Fitting a helical minibinder to a bacterial DUF4926 protein

How can helices grip a surface built mostly of strands, where small hydrophobic side chains lie among acidic groups and exposed backbone? That is the problem posed by this site on the target, a bacterial DUF4926 domain-containing protein. The binder is a 75-residue minibinder.

Target sequence: MPFELYTEVALARDLPDLRLRRGDLVKLVDHHVAPGGEEGFSIEVFNAVGETIAVSAVPTSALEALREDEVLSVRPLAGVG

Starting binder sequence: PTLEERQAQLYAIFYDTMQEFARNPPSQEQMREAVRRMEAIVDEEPDPERREALREKVARYAALMQKMVDIAARQ

Predicted structure:
């Protein structure tokens, strides 16, 4: 599946060290090829009000395209009281 | 080394740094060390056009790492 820079896609798996989950939206901000040839992207994650809350690098296999049969929703981050 | 191989070396440093930032509070010192390692790779490239392309990549990585350091500083 082609992924384009500066578009949003979903995480295909949890990233627990960043408190992110499969299905969370991430913005693709750079493209990379690792030693050995595996492709990856830099991602930027925003909260619901548009502030950056995380930046990371992930292999392409950690990403999946949004589908036309999906509706976006919100989830609270852990530890908000 | 090819441009692709040098770019992959930069990415490996960036990837490892971002994994460390996810596990431990990011610091300016960790970011500066990562940038120094990347700049050493850039300095090995003799071709000016390739060196400029590598330098642009390092600048983008540094900006992303700085965002994580800035987020941590606001905690």
């Amino acid at each position: 599946m082609p992924f384009e820079l500066y578009t949003e896609v979903a995480l295909a798996r949890d990233l627990p060290d960043l408190r992110l989950r499969r299905g969370d939206l991430v913005k693709l901000v750079d493209h990379h090829v690792a030693p050995g040839g595996e492709e990856g992207f830099s991602i930027e994650v925003f909260n619901a009000v548009g502030e950056t809350i995380a930046v990371s690098a992930v292999p392409t296999s950690a990403l999946e395209a949004l589908r036309e049969d999906e509706v976006l929703s919100v989830r609270p981050l852990a530890g908000v009281g | 080394p090819t441009l692709e191989e040098r770019q992959a070396q930069l990415y490996a440093i960036f990837y490892d740094t971002m994994q460390e930032f996810a596990r431990n509070p990011p610091s300016q010192e960790q970011m500066r060390e990562a940038v120094r390692r990347m700049e050493a790779i850039v300095d090995e490239e003799p071709d000016p056009e390739r060196r400029e392309a590598l330098r642009e990549k390092v600048a983008r990585y540094a900006a992303l790492m700085q965002k994580m350091v800035d987020i941590a500083a606001r905690q």

All structures and binding outcomes here are computed, and none is measured. Each step edits the parent, meaning the best design so far, and is judged against it. Edits are always to the binder.

Step 1. Do Arg60His and Leu64Ile together affect binding?

Result: They seem to; predicted binding weakens greatly. In helix 3, binder Arg60 forms a salt bridge with target Asp30, which histidine replaces with a hydrogen bond and packing. Binder Leu64 rests against target Val29 and Val55, whereas isoleucine only grazes Ser42 and Val55. Either edit could be responsible.

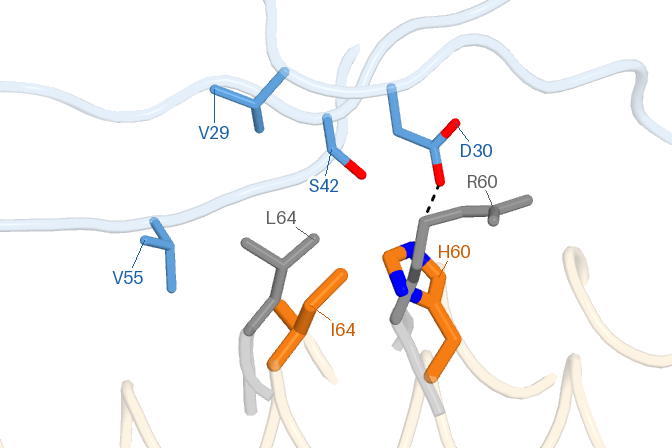
Leu64Ile and Arg60His, with old side chains gray, new ones orange, and target Val29, Asp30, Ser42 and Val55 blue. The close-ups each come from a single predicted structure, whose polar contacts are dashed; the description keeps to bonds found in a majority of the models.

Step 2. Does Ala22Gly give better affinity than the parent has?

Result: No, much poorer predicted affinity. The alanine methyl, in helix 1, touches target Leu18, and glycine keeps no steady contact. Binder Gln19 also loses its hydrogen bond to the backbone of target Ala57. Lost packing and a more flexible helix plausibly both contribute.

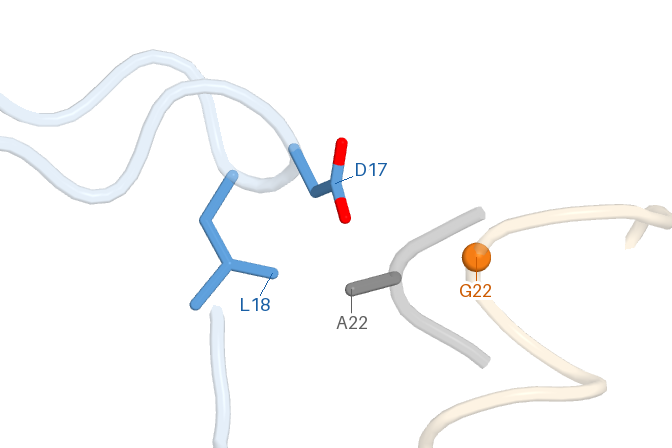
Ala22Gly beside target Asp17 and Leu18.

Step 3. Is Ala12Ile with Ala22Tyr affinity-enhancing, affinity-reducing or affinity-neutral?

Result: Strongly affinity-reducing in the model. Binder residue 12 still touches target Pro35, and Tyr22 keeps target Leu18 while adding hydrogen bonds to Ser56 and the Val55 backbone. However, binder Phe14, Met18 and Gln19 lose contacts with target Ser56 or Ala57. Extra bulk at either position may unseat helix 1.

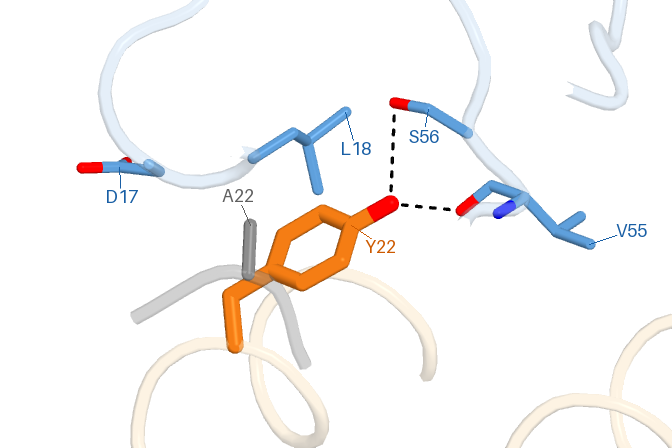
Ala22Tyr with target Asp17, Leu18, Val55 and Ser56.

Step 4. What is the binding verdict on Tyr11Phe with Lys57Gln?

Result: Unfavorable, with much weaker predicted binding. Phenylalanine preserves the tyrosine's packing against target His32, Ala34 and Ala57, but glutamine gives up the lysine's salt bridge to target Asp30. Binder Ala12, Phe14 and Met18 lose packing too. Suspicion falls on Lys57Gln, although the pair does not isolate it.

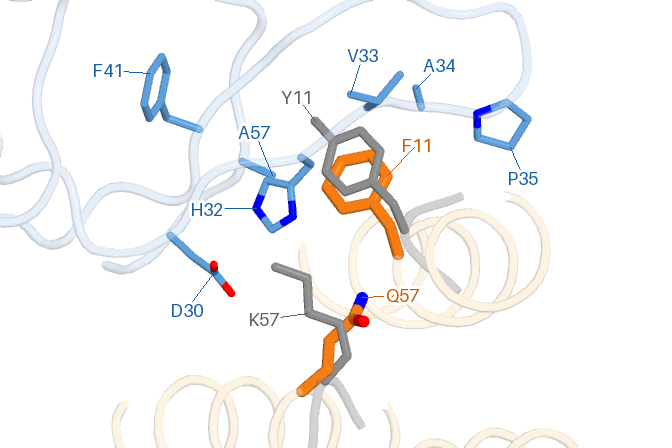
Tyr11Phe and Lys57Gln near target Asp30, His32, Ala34 and Ala57.

Step 5. Does Tyr15Asp bring about stronger binding than the parent's?

Result: No, modelled binding weakens sharply. The binder's ring lies against target Ala57, which the short aspartate hardly reaches, and contacts from binder Met18, Gln19 and Ala22 disappear. A carboxylate is probably a poor cover for this nonpolar spot.

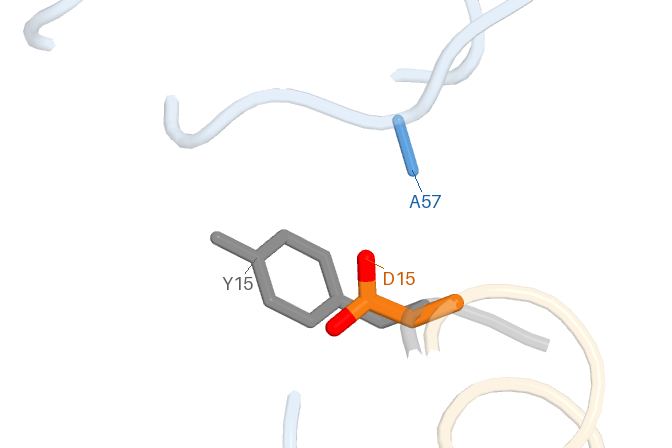
Tyr15Asp beside target Ala57.

Step 6. Does Tyr11Arg improve binding, or is it a liability?

Result: It is a serious predicted liability. Binder Tyr11 covers target His32, Ala34 and Ala57, but with arginine the binder cannot be placed reliably. A flexible, charged chain presumably substitutes poorly for the ring.

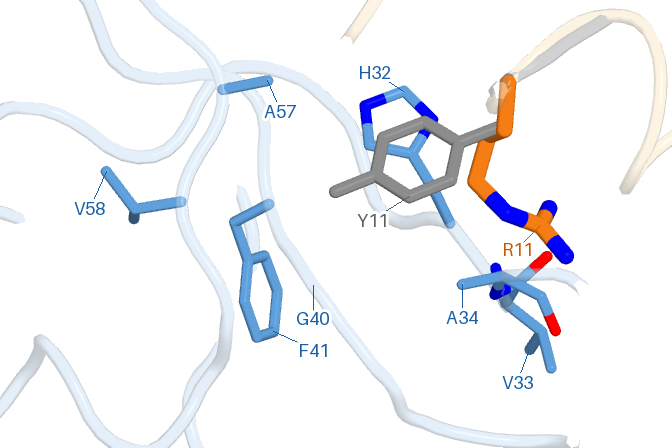
Tyr11Arg laid onto the parent's pose, near target His32, Ala34 and Ala57.

Step 7. Does Ala8Ser affect how the binder binds?

Result: It seems to; predicted binding weakens. Binder Ala8 nestles against target Ala34 and Pro35. Serine keeps the proline contact and hydrogen-bonds to the backbone of target Val33, but the Ala34 packing goes, as does binder Gln19's hydrogen bond. The new polar contact apparently fails to repay these losses.

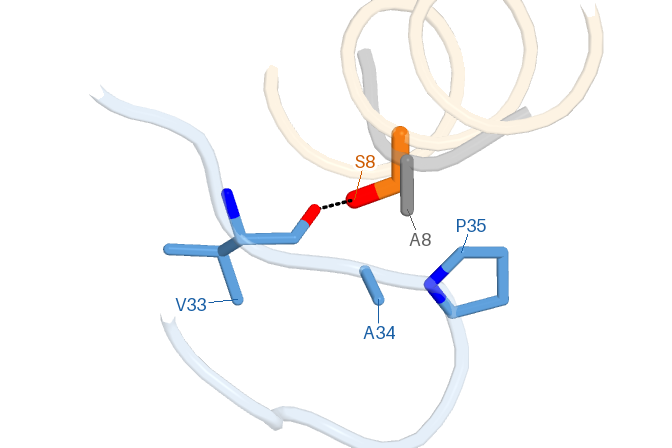
Ala8Ser with target Val33, Ala34 and Pro35.

Step 8. Do Arg23His and Lys57Val give better affinity than the parent has?

Result: No, far poorer computed affinity. In the parent, binder Arg23 only brushes target Asp17, while binder Lys57 pairs with target Asp30. The variant has no dependable bound arrangement. Removing positive charge near these acids may hurt, but the edits cannot be separated.

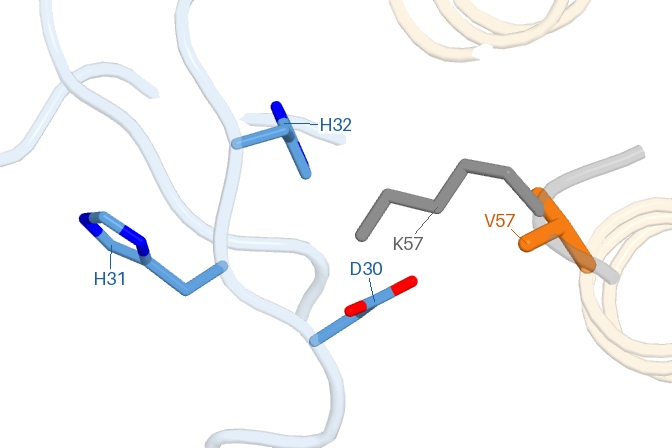
Lys57Val with target Asp30, His31 and His32.

Step 9. How should Met31Arg with Leu64Val be categorised: enhancing, reducing or neutral?

Result: Affinity-enhancing, by prediction, and both edits enter the parent. Binder residue 31, in helix 2, has no lasting target contact before or after. Val64 keeps target Val55 but lets go of Val29. Binder Arg23 and Ile71 gain packing on target Asp17 and Ala54 respectively, while other contacts lapse, including binder Lys57's salt bridge. This mixed exchange does not clearly explain the gain or credit either edit.

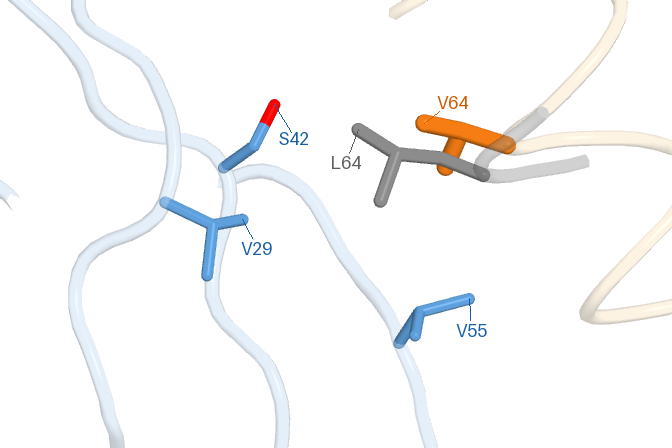
Leu64Val with target Val29, Ser42 and Val55.

Step 10. What is the binding verdict on Ala8Leu?

Result: Unfavorable, with far weaker binding expected. Alanine fits against target Ala34 and Pro35, whereas the leucine variant finds no convincing placement. Together with the serine result, this suggests a space suited to a small nonpolar group.

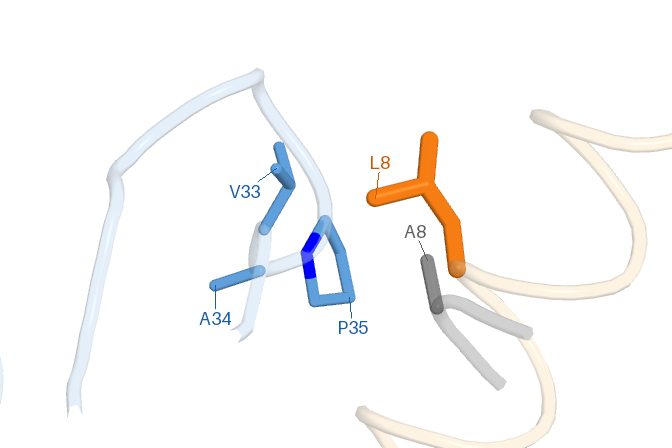
Ala8Leu with target Val33, Ala34 and Pro35.

Step 11. Do Tyr11Leu and Arg74Tyr bring about stronger binding?

Result: No, predicted binding falls steeply. The parent's Tyr11 lies across target His32, Val33 and Ala34, and its Arg74 hydrogen-bonds to the backbone of target Thr52. The variant's position is too uncertain to read contacts from, and either replacement could be at fault.

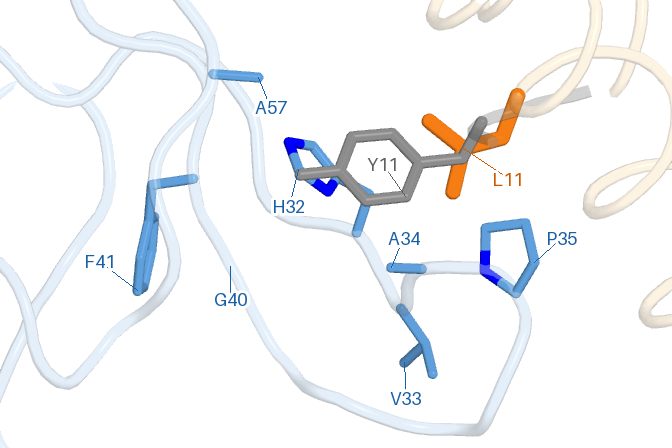
Tyr11Leu near target His32, Val33 and Ala34.

Step 12. Does Gln30Asp improve binding, or is it a liability?

Result: It improves predicted binding and is carried forward. This is the binder's own residue 30, in helix 2, and neither side chain holds a contact with the target. Binder Met18 regains packing against target Ser56. The effect is presumably indirect, and the contacts leave its cause open.

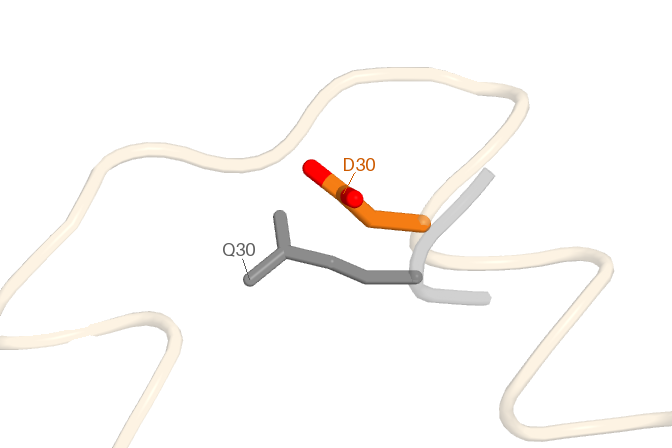
Gln30Asp, with no target residue close enough to draw.

Step 13. Does Tyr11Trp affect binding?

Result: It seems to; modelled binding weakens greatly. Tyrosine contacts target His32 and Ala34 in this parent. Tryptophan keeps His32 but exchanges Ala34 for target Gly40 and Ala57, and binder Ala12 leaves target Pro35. Being aromatic appears insufficient when the ring system is this large.

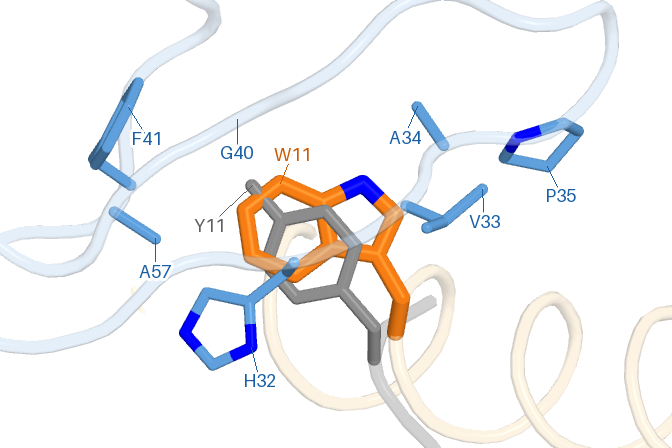
Tyr11Trp near target His32, Ala34, Pro35, Gly40 and Ala57.

Step 14. Does Tyr11Gly give better affinity than the parent has?

Result: No, much poorer predicted affinity. Glycine abandons target His32 and Ala34 and merely skims Val33. Binder Phe14 and Tyr15 pick up contacts on the vacated patch, but binder Ala8 loses target Pro35 and binder Tyr61 loses its hydrogen bond to target His32. Neighboring rings apparently cannot replace the missing one.

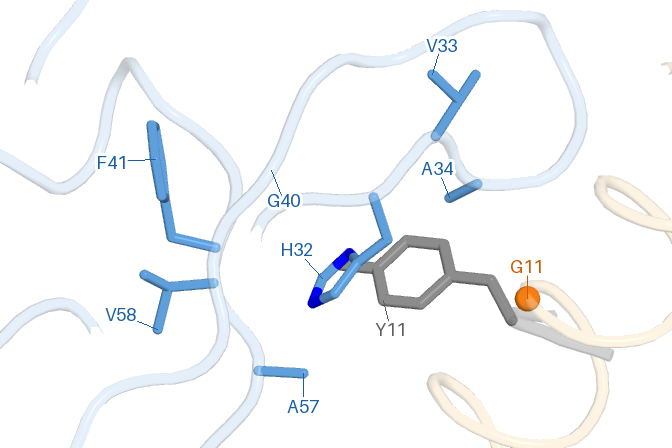
Tyr11Gly near target His32, Val33 and Ala34.

Step 15. Is Lys67Glu affinity-enhancing, affinity-reducing or affinity-neutral?

Result: About neutral in the model, so the parent stays. A salt bridge with target Glu44 gives way to two neighboring negative charges, while packing against target Val55 persists. The charge pair may count for little here, perhaps because water screens it.

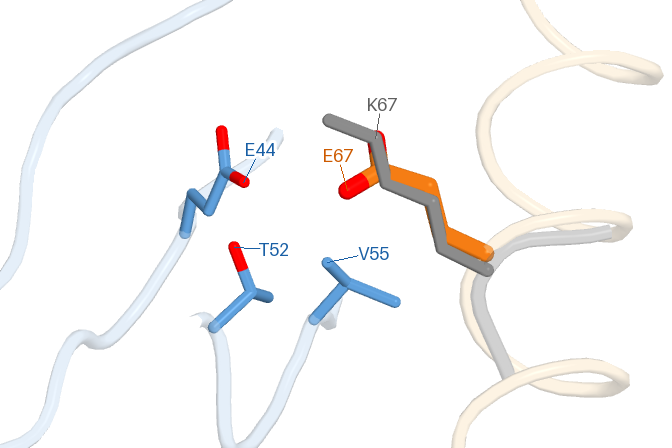
Lys67Glu with target Glu44, Thr52 and Val55.

Step 16. What is the binding verdict on Tyr61Met?

Result: Favorable, with stronger predicted binding, and the edit joins the parent. Methionine gives up the tyrosine's hydrogen bond to target His32 but still packs there. Binder Phe14 now reaches His32 too, binder Met18 gains target Ala57, and binder Lys57 recovers its salt bridge with target Asp30. A slimmer, flexible side chain may let its neighbors settle closer.

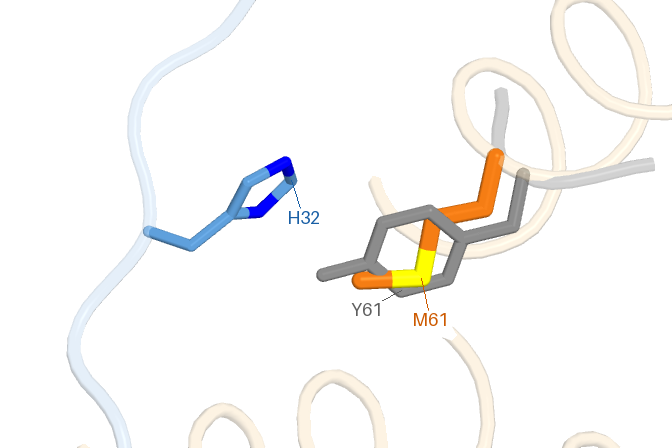
Tyr61Met beside target His32.

Step 17. Does Tyr11Pro bring about stronger binding than the parent's?

Result: No, computed binding is far weaker. Packing across target His32, Val33 and Ala34 shrinks to glancing contact with Val33 and Pro35. Binder Tyr15 takes up His32 and Ala34, but binder Ala8 and Ala12 lose their packing. Besides removing the aromatic ring, proline probably distorts helix 1.

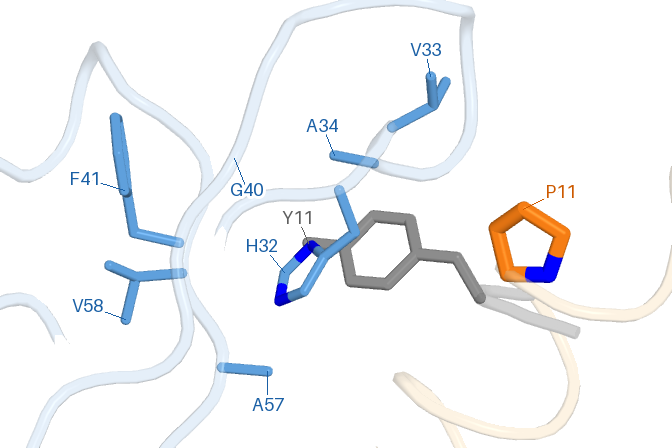
Tyr11Pro near target His32, Val33 and Ala34.

Step 18. Does Tyr11Phe with Lys57Tyr improve binding, or is it a liability?

Result: Neither; predicted binding is about the same, and the parent stays. Phenylalanine still covers target His32 and Ala34, suggesting that the hydroxyl is dispensable. Binder Tyr57 loses the lysine's bonds to target Asp30 and the His31 backbone, but hydrogen-bonds to and packs against His32. Staying engaged may distinguish it from the glutamine of step 4, though the parents also differ.

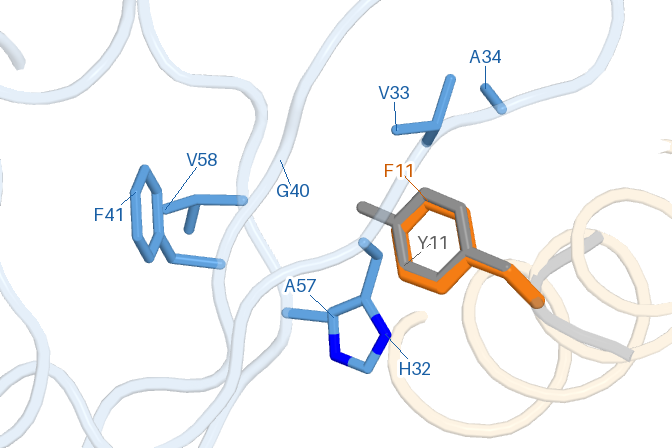
Tyr11Phe near target His32, Val33 and Ala34.

Step 19. Does Lys67Arg affect binding?

Result: It does not appear to in the prediction, and lysine is kept. Arginine preserves both the salt bridge to target Glu44 and the packing against Val55, consistent with a tolerant position.

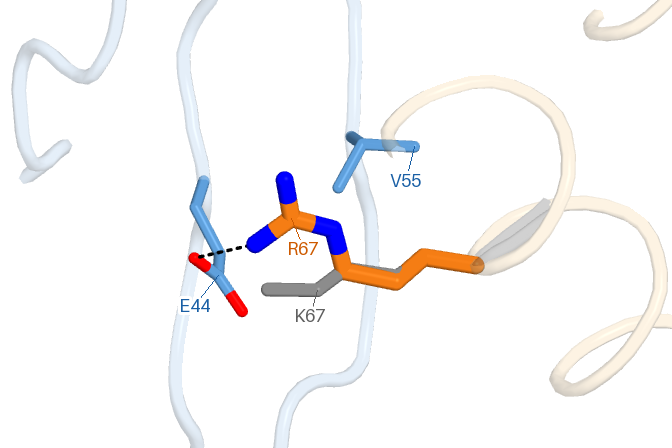
Lys67Arg with target Glu44 and Val55.

The best design overall comes from step 16 and carries Gln30Asp, Met31Arg, Tyr61Met and Leu64Val. It is predicted to bind far better than the start, with a confidently modelled interface.

Final binder sequence: PTLEERQAQLYAIFYDTMQEFARNPPSQEDRREAVRRMEAIVDEEPDPERREALREKVARMAAVMQKMVDIAARQ

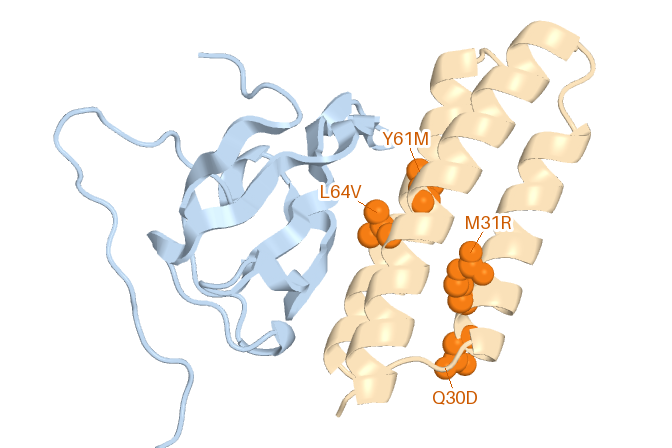
The final complex, with the target pale blue, the binder pale orange and side chains that differ from the start as orange spheres.

What does this target want from a binder? In helix 1, the predictions favor a six-membered aromatic ring at position 11 over target His32 and Ala34: tyrosine, or possibly phenylalanine. They favor alanine at binder positions 8 and 22, against target Pro35 and Leu18 respectively. Between these, binder Phe14, Tyr15 and Met18 cover the region around target Ala57, and Gln19 hydrogen-bonds to its backbone.

In helix 3, the favored design places Met61 against target His32, and Val64, Met68 and Ile71 along target Ile53 to Val55. Binder Lys57 and Arg60 pair with target Asp30, though neither is tested alone and tyrosine can apparently serve at 57. Binder position 67 accepts either charge.

The predictions argue against arginine, tryptophan, glycine or proline at binder position 11, serine or leucine at 8, aspartate at 15, glycine at 22, and enlarging 12 and 22 together. They favor preserving close packing along helix 1 over adding hydrogen bonds at its expense.